# Replacements in a nanobody against a Bdellovibrio DUF2442 protein

Our target was the DUF2442 domain-containing protein from Bdellovibrio sp.

Target sequence: MSPRAKKVKAVAGYKIEVEFTNGEVKVFDVSQLLDLPVYQPLKNRSYFEKVYIDGGIVQWPNEVDISPDTLYLDSQEVA

Starting nanobody, numbered sequentially along the chain: QVQLVESGGGSVQAGGSLRLSCAASGSTISNYAMAWFRQAPGKGREGVAVIHKDQYYGDAVKGRFTISQDNAKNTLYLQMNSLKPEDTAMYYCAAIPRYFSSRYYFREELYQYWGQGTQVTVSS

The two are predicted to dock like this:
Amino acid sequence: MSPRAKKVKAVAGYKIEVEFTNGEVKVFDVSQLLDLPVYQPLKNRSYFEKVYIDGGIVQWPNEVDISPDTLYLDSQEVA
Amino acid sequence: QVQLVESGGGSVQAGGSLRLSCAASGSTISNYAMAWFRQAPGKGREGVAVIHKDQYYGDAVKGRFTISQDNAKNTLYLQMNSLKPEDTAMYYCAAIPRYFSSRYYFREELYQYWGQGTQVTVSS
Repeated sequence: MSPRAKKVKAVAGYKIEVEFTNGEVKVFDVSQLLDLPVYQPLKNRSYFEKVYIDGGIVQWPNEVDISPDTLYLDSQEVA
Repeated sequence: QVQLVESGGGSVQAGGSLRLSCAASGSTISNYAMAWFRQAPGKGREGVAVIHKDQYYGDAVKGRFTISQDNAKNTLYLQMNSLKPEDTAMYYCAAIPRYFSSRYYFREELYQYWGQGTQVTVSS
């Protein structure tokens, strides 16, 4: 339903920049998720920077991911 | 803060049907993946069904149980058909925030909100 992630990179802070299949480029702020146990390893900057896409899903090593719908709906557009 | 209250449990003979309800208050259920879990005596809690846009079922209940929700009534349902004695358990309504992907839907330790449970007993 929501556009899927096509490209991703870690940017300053706990944010990721995502290009979606519909051509939009948005920024998602991961910081509010870092208090949740499954996401706490992302506080390590080296691990956070290993973000990648598999099957249109933004994820990190060791099976950490974010709902594609949440990623698209809660990201902010980049001018 | 979401508050969840289950109802509809009871005793039924094998082959029978029951419909469980979970009334939610404090927040709209559309902001969550909504789930039913169950716990039989002496066993761990297991995922039965989850709904967030799509429906997801545990293998033991596929084809017999149907999860649904009514957003206007802020209520989650579980229709249980063809009940078996092994379905006997305390059934819990639970909610997980929508930022979790379906990979996490059956991981009970991630659910933040739980109802008190409703007992389902299926006799031979």

Every structure here, and every gain, loss or tie, was computed rather than measured.

## H52A + Y99F + E109T

Let's begin with three replacements in the binder. Y99, in CDR3, lay against target L33, L36 and T70 and made a backbone-to-backbone hydrogen bond with S67. Binder H52 in CDR2 and E109 in CDR3 had no lasting target contacts.

The variant ranked lower than the start and was dropped. It could not be placed reliably on the target. Losing the tyrosine hydroxyl may have mattered, but either of the other replacements could have disturbed the loops.

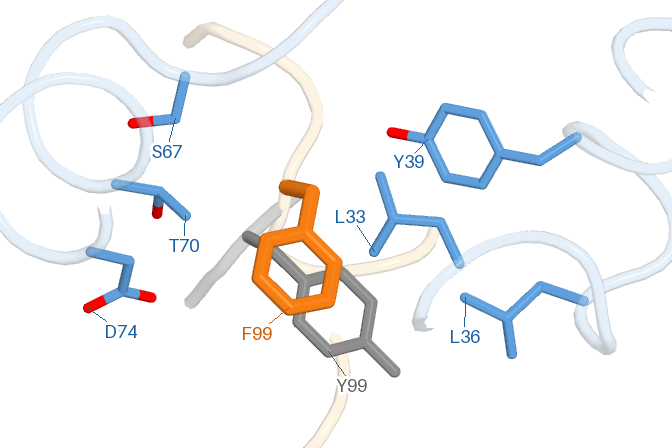
Y99F near target L33, L36, S67 and T70, with the old side chain gray, the new one orange and target residues blue. Here and below, any dashes link polar atoms that lie close in one sampled model; some don't hold up in repeat predictions, and the text doesn't count them.

## F100I + S101Y + Y104F

Further along CDR3, F100 rested against target L36, V38 and Y39, and S101 hydrogen-bonded to target D65. Binder Y104 touched target V38 and D65 and hydrogen-bonded to D65 and the E63 backbone.

Computed binding went down, and no trustworthy arrangement emerged. Enlarging the serine and removing the hydroxyl at 104 may both have disrupted the bonds around D65.

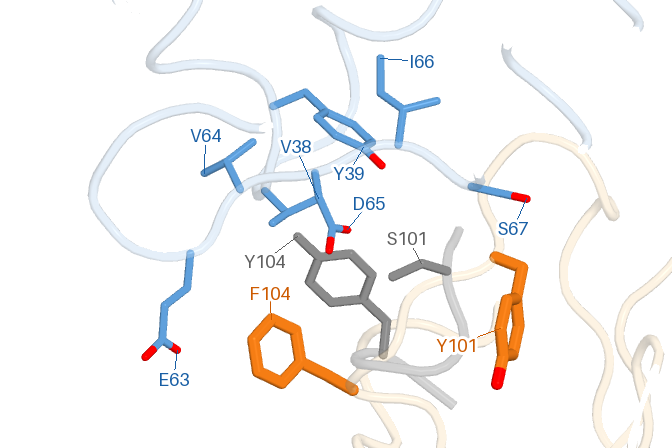
Y104F and S101Y, superimposed on the earlier pose, near target V38, E63 and D65.

## F100L + S102D + L110R

Of these three CDR3 residues, only F100 consistently touched the target, at L36, V38 and Y39.

The combination was predicted to be beneficial and became the parent sequence. L100 kept target V38 and Y39, while R110 lay against target E63, forming a salt bridge and a hydrogen bond to its backbone. Binder Q112 picked up target P37, and binder R98 lost its hydrogen bonds to T70. The new charge pair is an attractive explanation, though we cannot separate the three replacements.

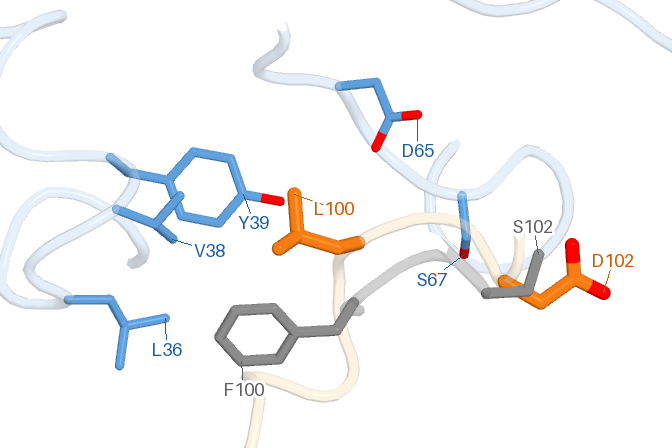
F100L and S102D beside target L36, V38, Y39, D65 and S67.

## P97L + S101F + R110K

In the new parent sequence's CDR3, P97 touched target L36, S101 held target D65 through both backbone and side chain, and R110 paired with target E63.

This variant ranked far lower, with no dependable model of the complex. Lysine preserved the positive charge, so suspicion falls more naturally on the lost proline rigidity or the ring replacing serine's hydroxyl.

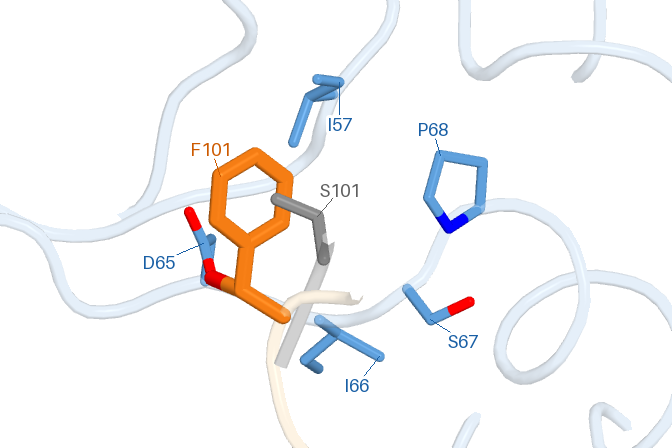
S101F among target I57, D65, S67 and P68.

## Y99L + L100I + Q112F

Now consider the CDR3 residues facing the target's hydrophobic patch. Y99 touched target L33, L36, Y39 and T70, L100 met target V38 and Y39, and Q112 met target P37.

Computed binding fell steeply, and the binder's placement became uncertain. All three new side chains were hydrophobic, which suggests that this patch needed particular shapes as well as greasy surfaces.

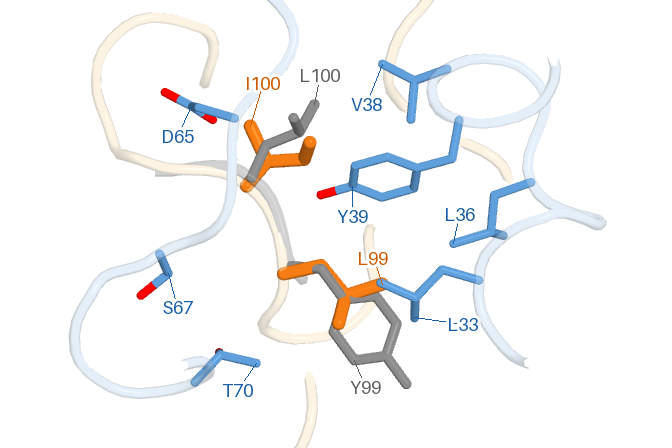
Y99L and L100I with target L33, L36, V38, Y39 and T70.

## Y99F + L100F + R110L

Here Y99 lost its hydroxyl beside target L33 and L36, and two binder positions returned to their starting residues: L100, which touched target V38 and Y39, and R110, the partner of target E63.

The set was predicted to be strongly deleterious, and gave no convincing bound structure. Leucine could not supply the salt bridge, a plausible cost, although either phenylalanine might also have contributed.

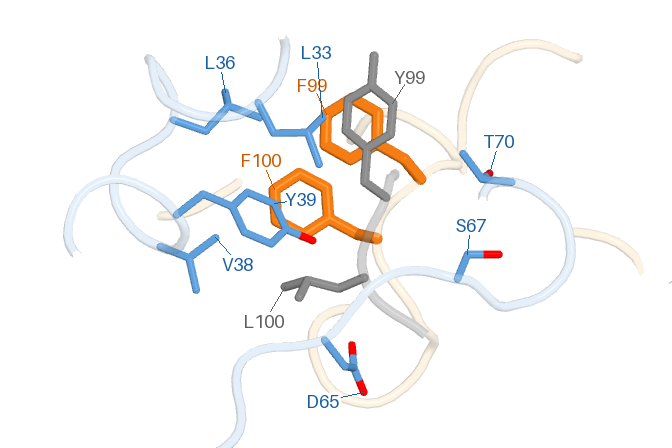
Y99F and L100F near target L33, L36, V38, Y39 and T70.

## R98P

In the parent sequence, CDR3 residue R98 only grazed target T70.

Proline was predicted to be neutral and was not carried forward. Its backbone hydrogen-bonded to target S67 and T70. The arginine side chain apparently contributed little by this stage, and the added bonds brought no clear advantage.

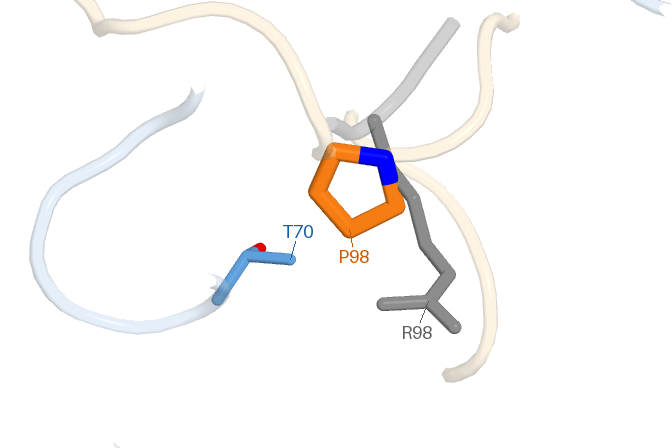
R98P next to target T70.

## S101R + R107S + R110M

All three of these CDR3 residues engaged target acids: S101 hydrogen-bonded to D65, while R107 and R110 formed salt bridges with E63.

The variant ranked far lower, and its contacts could not be assigned with confidence. Both charged partners of E63 were gone, and arginine at 101 may have been too long to serve D65, despite its complementary charge.

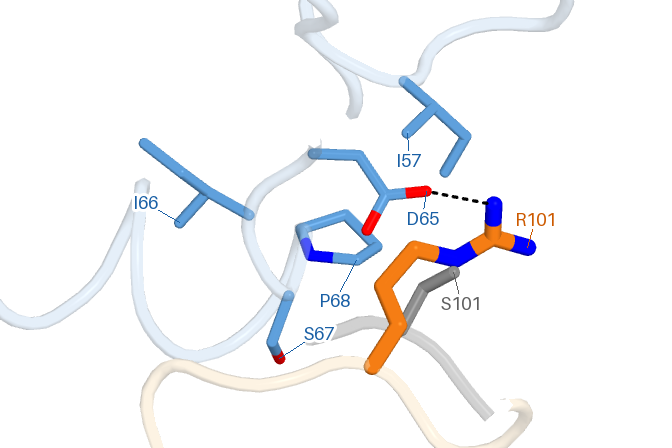
S101R near target I57, D65, S67 and P68.

## R103L

R103, in the middle of CDR3, hydrogen-bonded to target Q59 and formed a salt bridge with target D65.

With leucine, computed binding stayed about level, so the parent sequence kept arginine. L103 settled against target I57. Hydrophobic contact seems to have compensated for the lost polar bonds, giving this position two workable chemistries.

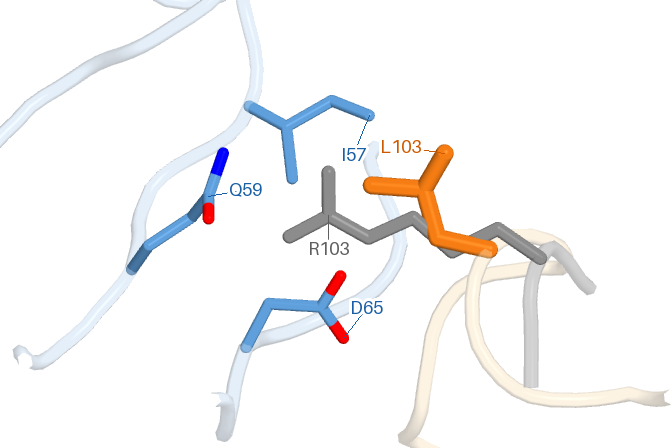
R103L with target I57, Q59 and D65.

## Y99H + Y113W

Binder Y99 sat among target L33, L36, Y39 and T70, its backbone bonded to that of S67. At the end of CDR3, Y113 just brushed target P37.

The pair ranked higher, and both replacements entered the parent sequence. H99 retained the tyrosine's contacts and added a hydrogen bond from its backbone to target Y39, while W113 only skimmed target L36. A smaller polar ring may have fitted better, but neither replacement was tested alone.

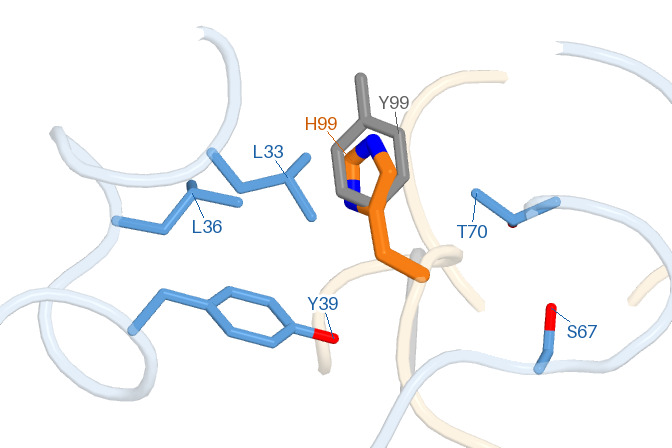
Y99H amid target L33, L36, Y39, S67 and T70.

## S101K + R103S

Back at target D65, binder S101 supplied hydrogen bonds and binder R103 a salt bridge, with the arginine also reaching target Q59.

Computed binding went sharply down, leaving no reliable pose. Recall that R103 had given way to leucine at no evident cost. That points toward lysine at 101 as the problem, although serine at 103 might have lacked leucine's compensating contact.

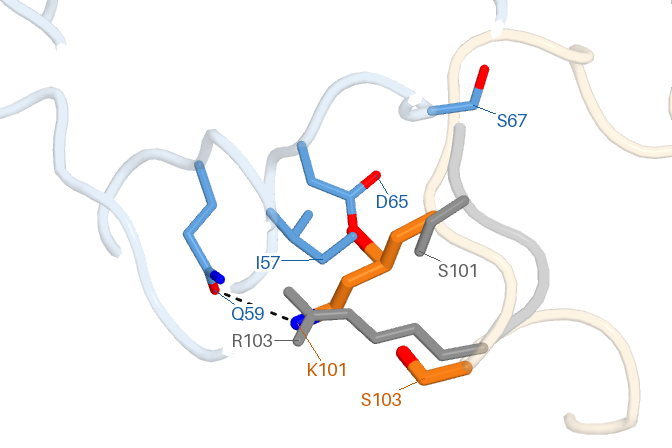
S101K and R103S near target I57, Q59, D65 and S67.

## L100I + R110T

Binder L100 leaned on target V38 and Y39, and R110 held target E63 by charge, packing and a hydrogen bond.

Together the replacements were predicted to be highly deleterious, and the bound geometry was unresolved. Threonine lacked arginine's reach and charge, while isoleucine, branching closer to the backbone, may have fitted the patch poorly. Either could explain the result.

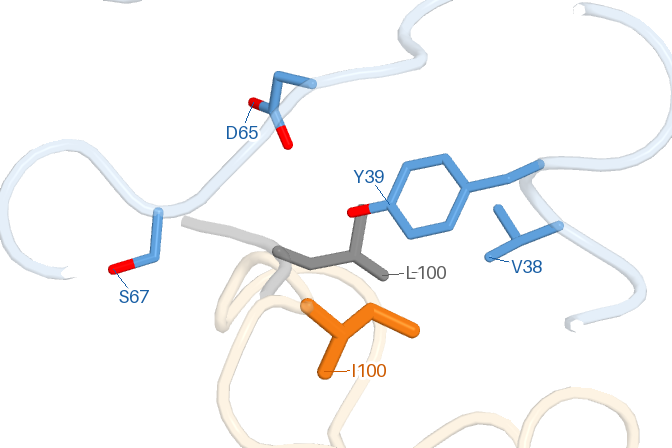
L100I beside target V38, Y39, D65 and S67.

## H99G + Y104L + Q112T

These replacements spanned much of CDR3. H99 touched target L33, L36, Y39 and T70. Binder Y104 lay against target E63 and D65, bonding to the E63 backbone, and Q112 touched target P37.

The variant ranked much lower. G99 kept its backbone bonds, L104 and T112 kept their packing partners, and the L100 backbone even gained a bond to target Y39. What disappeared was the ring packing at 99 and the hydrogen bond at 104, the likeliest sources of the decline.

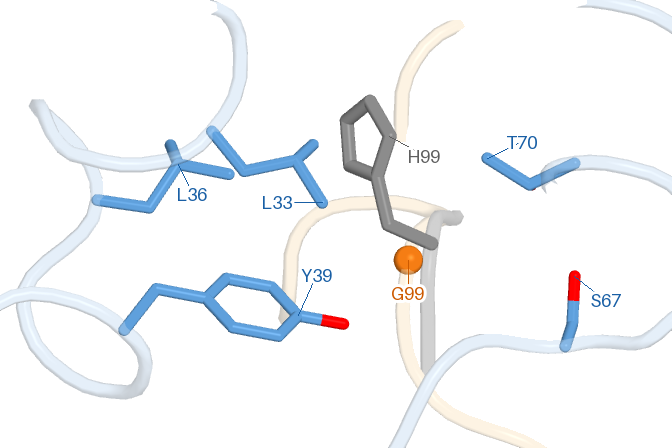
H99G among target L33, L36, Y39, S67 and T70.

## R107Y

CDR3 residue R107 formed a salt bridge with target E63.

Tyrosine ranked about the same and was not adopted. It made no persistent target contact, so this salt bridge appeared dispensable, perhaps because binder R110 could still attend to E63.

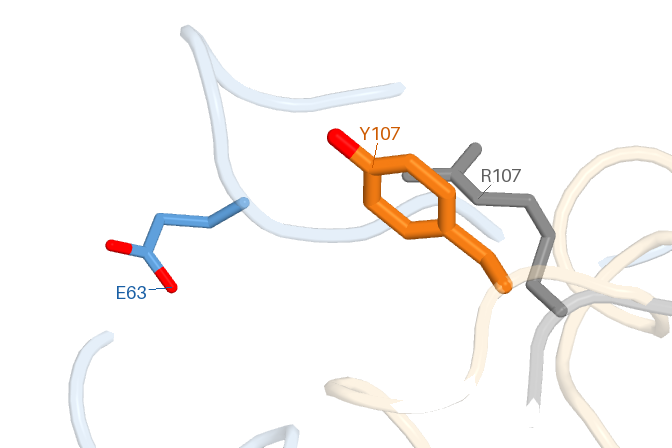
R107Y near target E63.

## P97L

Early in CDR3, P97 rested against target L36, and this time it was replaced alone.

Leucine was predicted to be deleterious. It still touched L36, but binder R103 left target D65 for D54 and I57. The contacts do not clearly explain the loss; proline may have helped by restraining the loop.

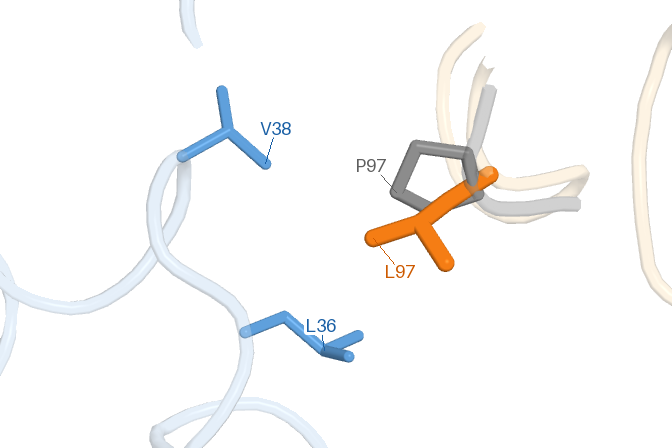
P97L beside target L36 and V38.

## Y104Q

What about Y104 alone? Its ring lay against target E63 and D65, and it hydrogen-bonded to the E63 backbone.

Computed binding went up greatly, and Q104 joined the parent sequence. Glutamine kept the E63 backbone bond and the D65 packing, and added a hydrogen bond to D65. Elsewhere in the binder, S101 gained contact with target S67, R103 switched its salt bridge from target D65 to D54, and R110 lost its packing and backbone bond with E63. A flexible amide probably suited this polar site, offering bonds that the earlier phenylalanine and leucine side chains could not.

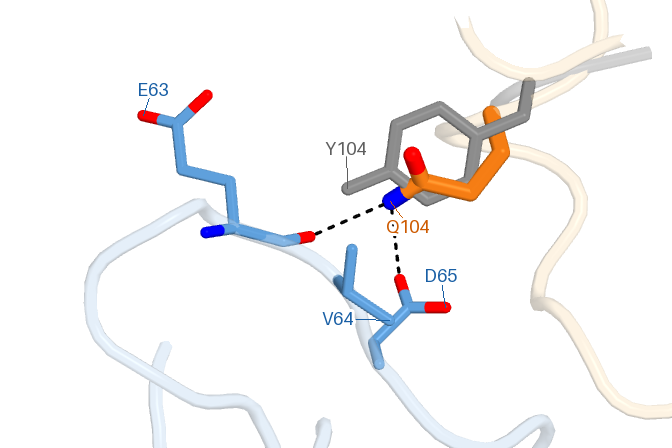
Y104Q with target E63, V64 and D65.

## L100K

Binder L100 was still nestled against target V38 and Y39.

With lysine there, the variant ranked far lower and had no credible position on the target. The likely reason was the cost of burying a charge against a hydrophobic surface.

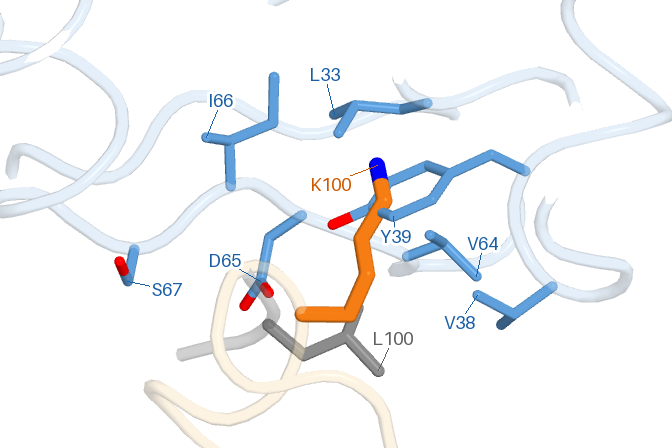
L100K, superimposed on the earlier pose, near target V38, Y39 and D65.

## F100L + S102D + L110R + Y99H + Y113W + Y104Q

The best design overall carried these six replacements, all in CDR3. It ranked far higher than the start, with a confidently predicted interface.

Final sequence: QVQLVESGGGSVQAGGSLRLSCAASGSTISNYAMAWFRQAPGKGREGVAVIHKDQYYGDAVKGRFTISQDNAKNTLYLQMNSLKPEDTAMYYCAAIPRHLSDRQYFREERYQWWGQGTQVTVSS

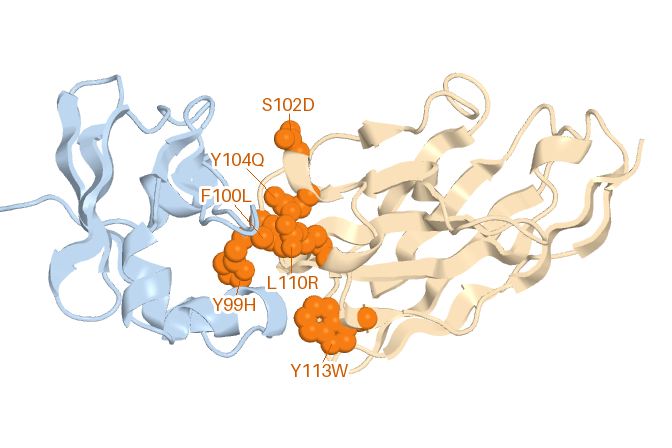
The whole final complex, with the target pale blue, the binder pale orange and side chains differing from the start as orange spheres.

So what did this target want? The predictions favored a CDR3 that served two kinds of surface, with K53 in CDR2 adding a salt bridge to target D69. On the hydrophobic side, they favored proline at 97 against target L36, a ring such as histidine at 99 against target L33, Y39 and T70, and leucine at 100 against target V38 and Y39. The backbone at 99 paired with target S67, and binder Q112 touched target P37.

On the acidic side, they favored a small hydrogen-bonding serine at 101 and, most clearly, glutamine at 104, both engaging target D65. Binder arginines surrounded this region: R103 reached target D54, I57 and Q59, R107 paired with target E63, and R110 ended up against target N62 and V64. Position 103 tolerated leucine and 107 tyrosine, just as 98 tolerated proline.

The predictions argued directly against lysine at 100 and leucine at 97. They also disfavored large residues at 101, isoleucine at 100, nonpolar side chains at 104, phenylalanine, leucine or glycine at 99, and giving up R110, though those warnings came only from variants with several replacements at once.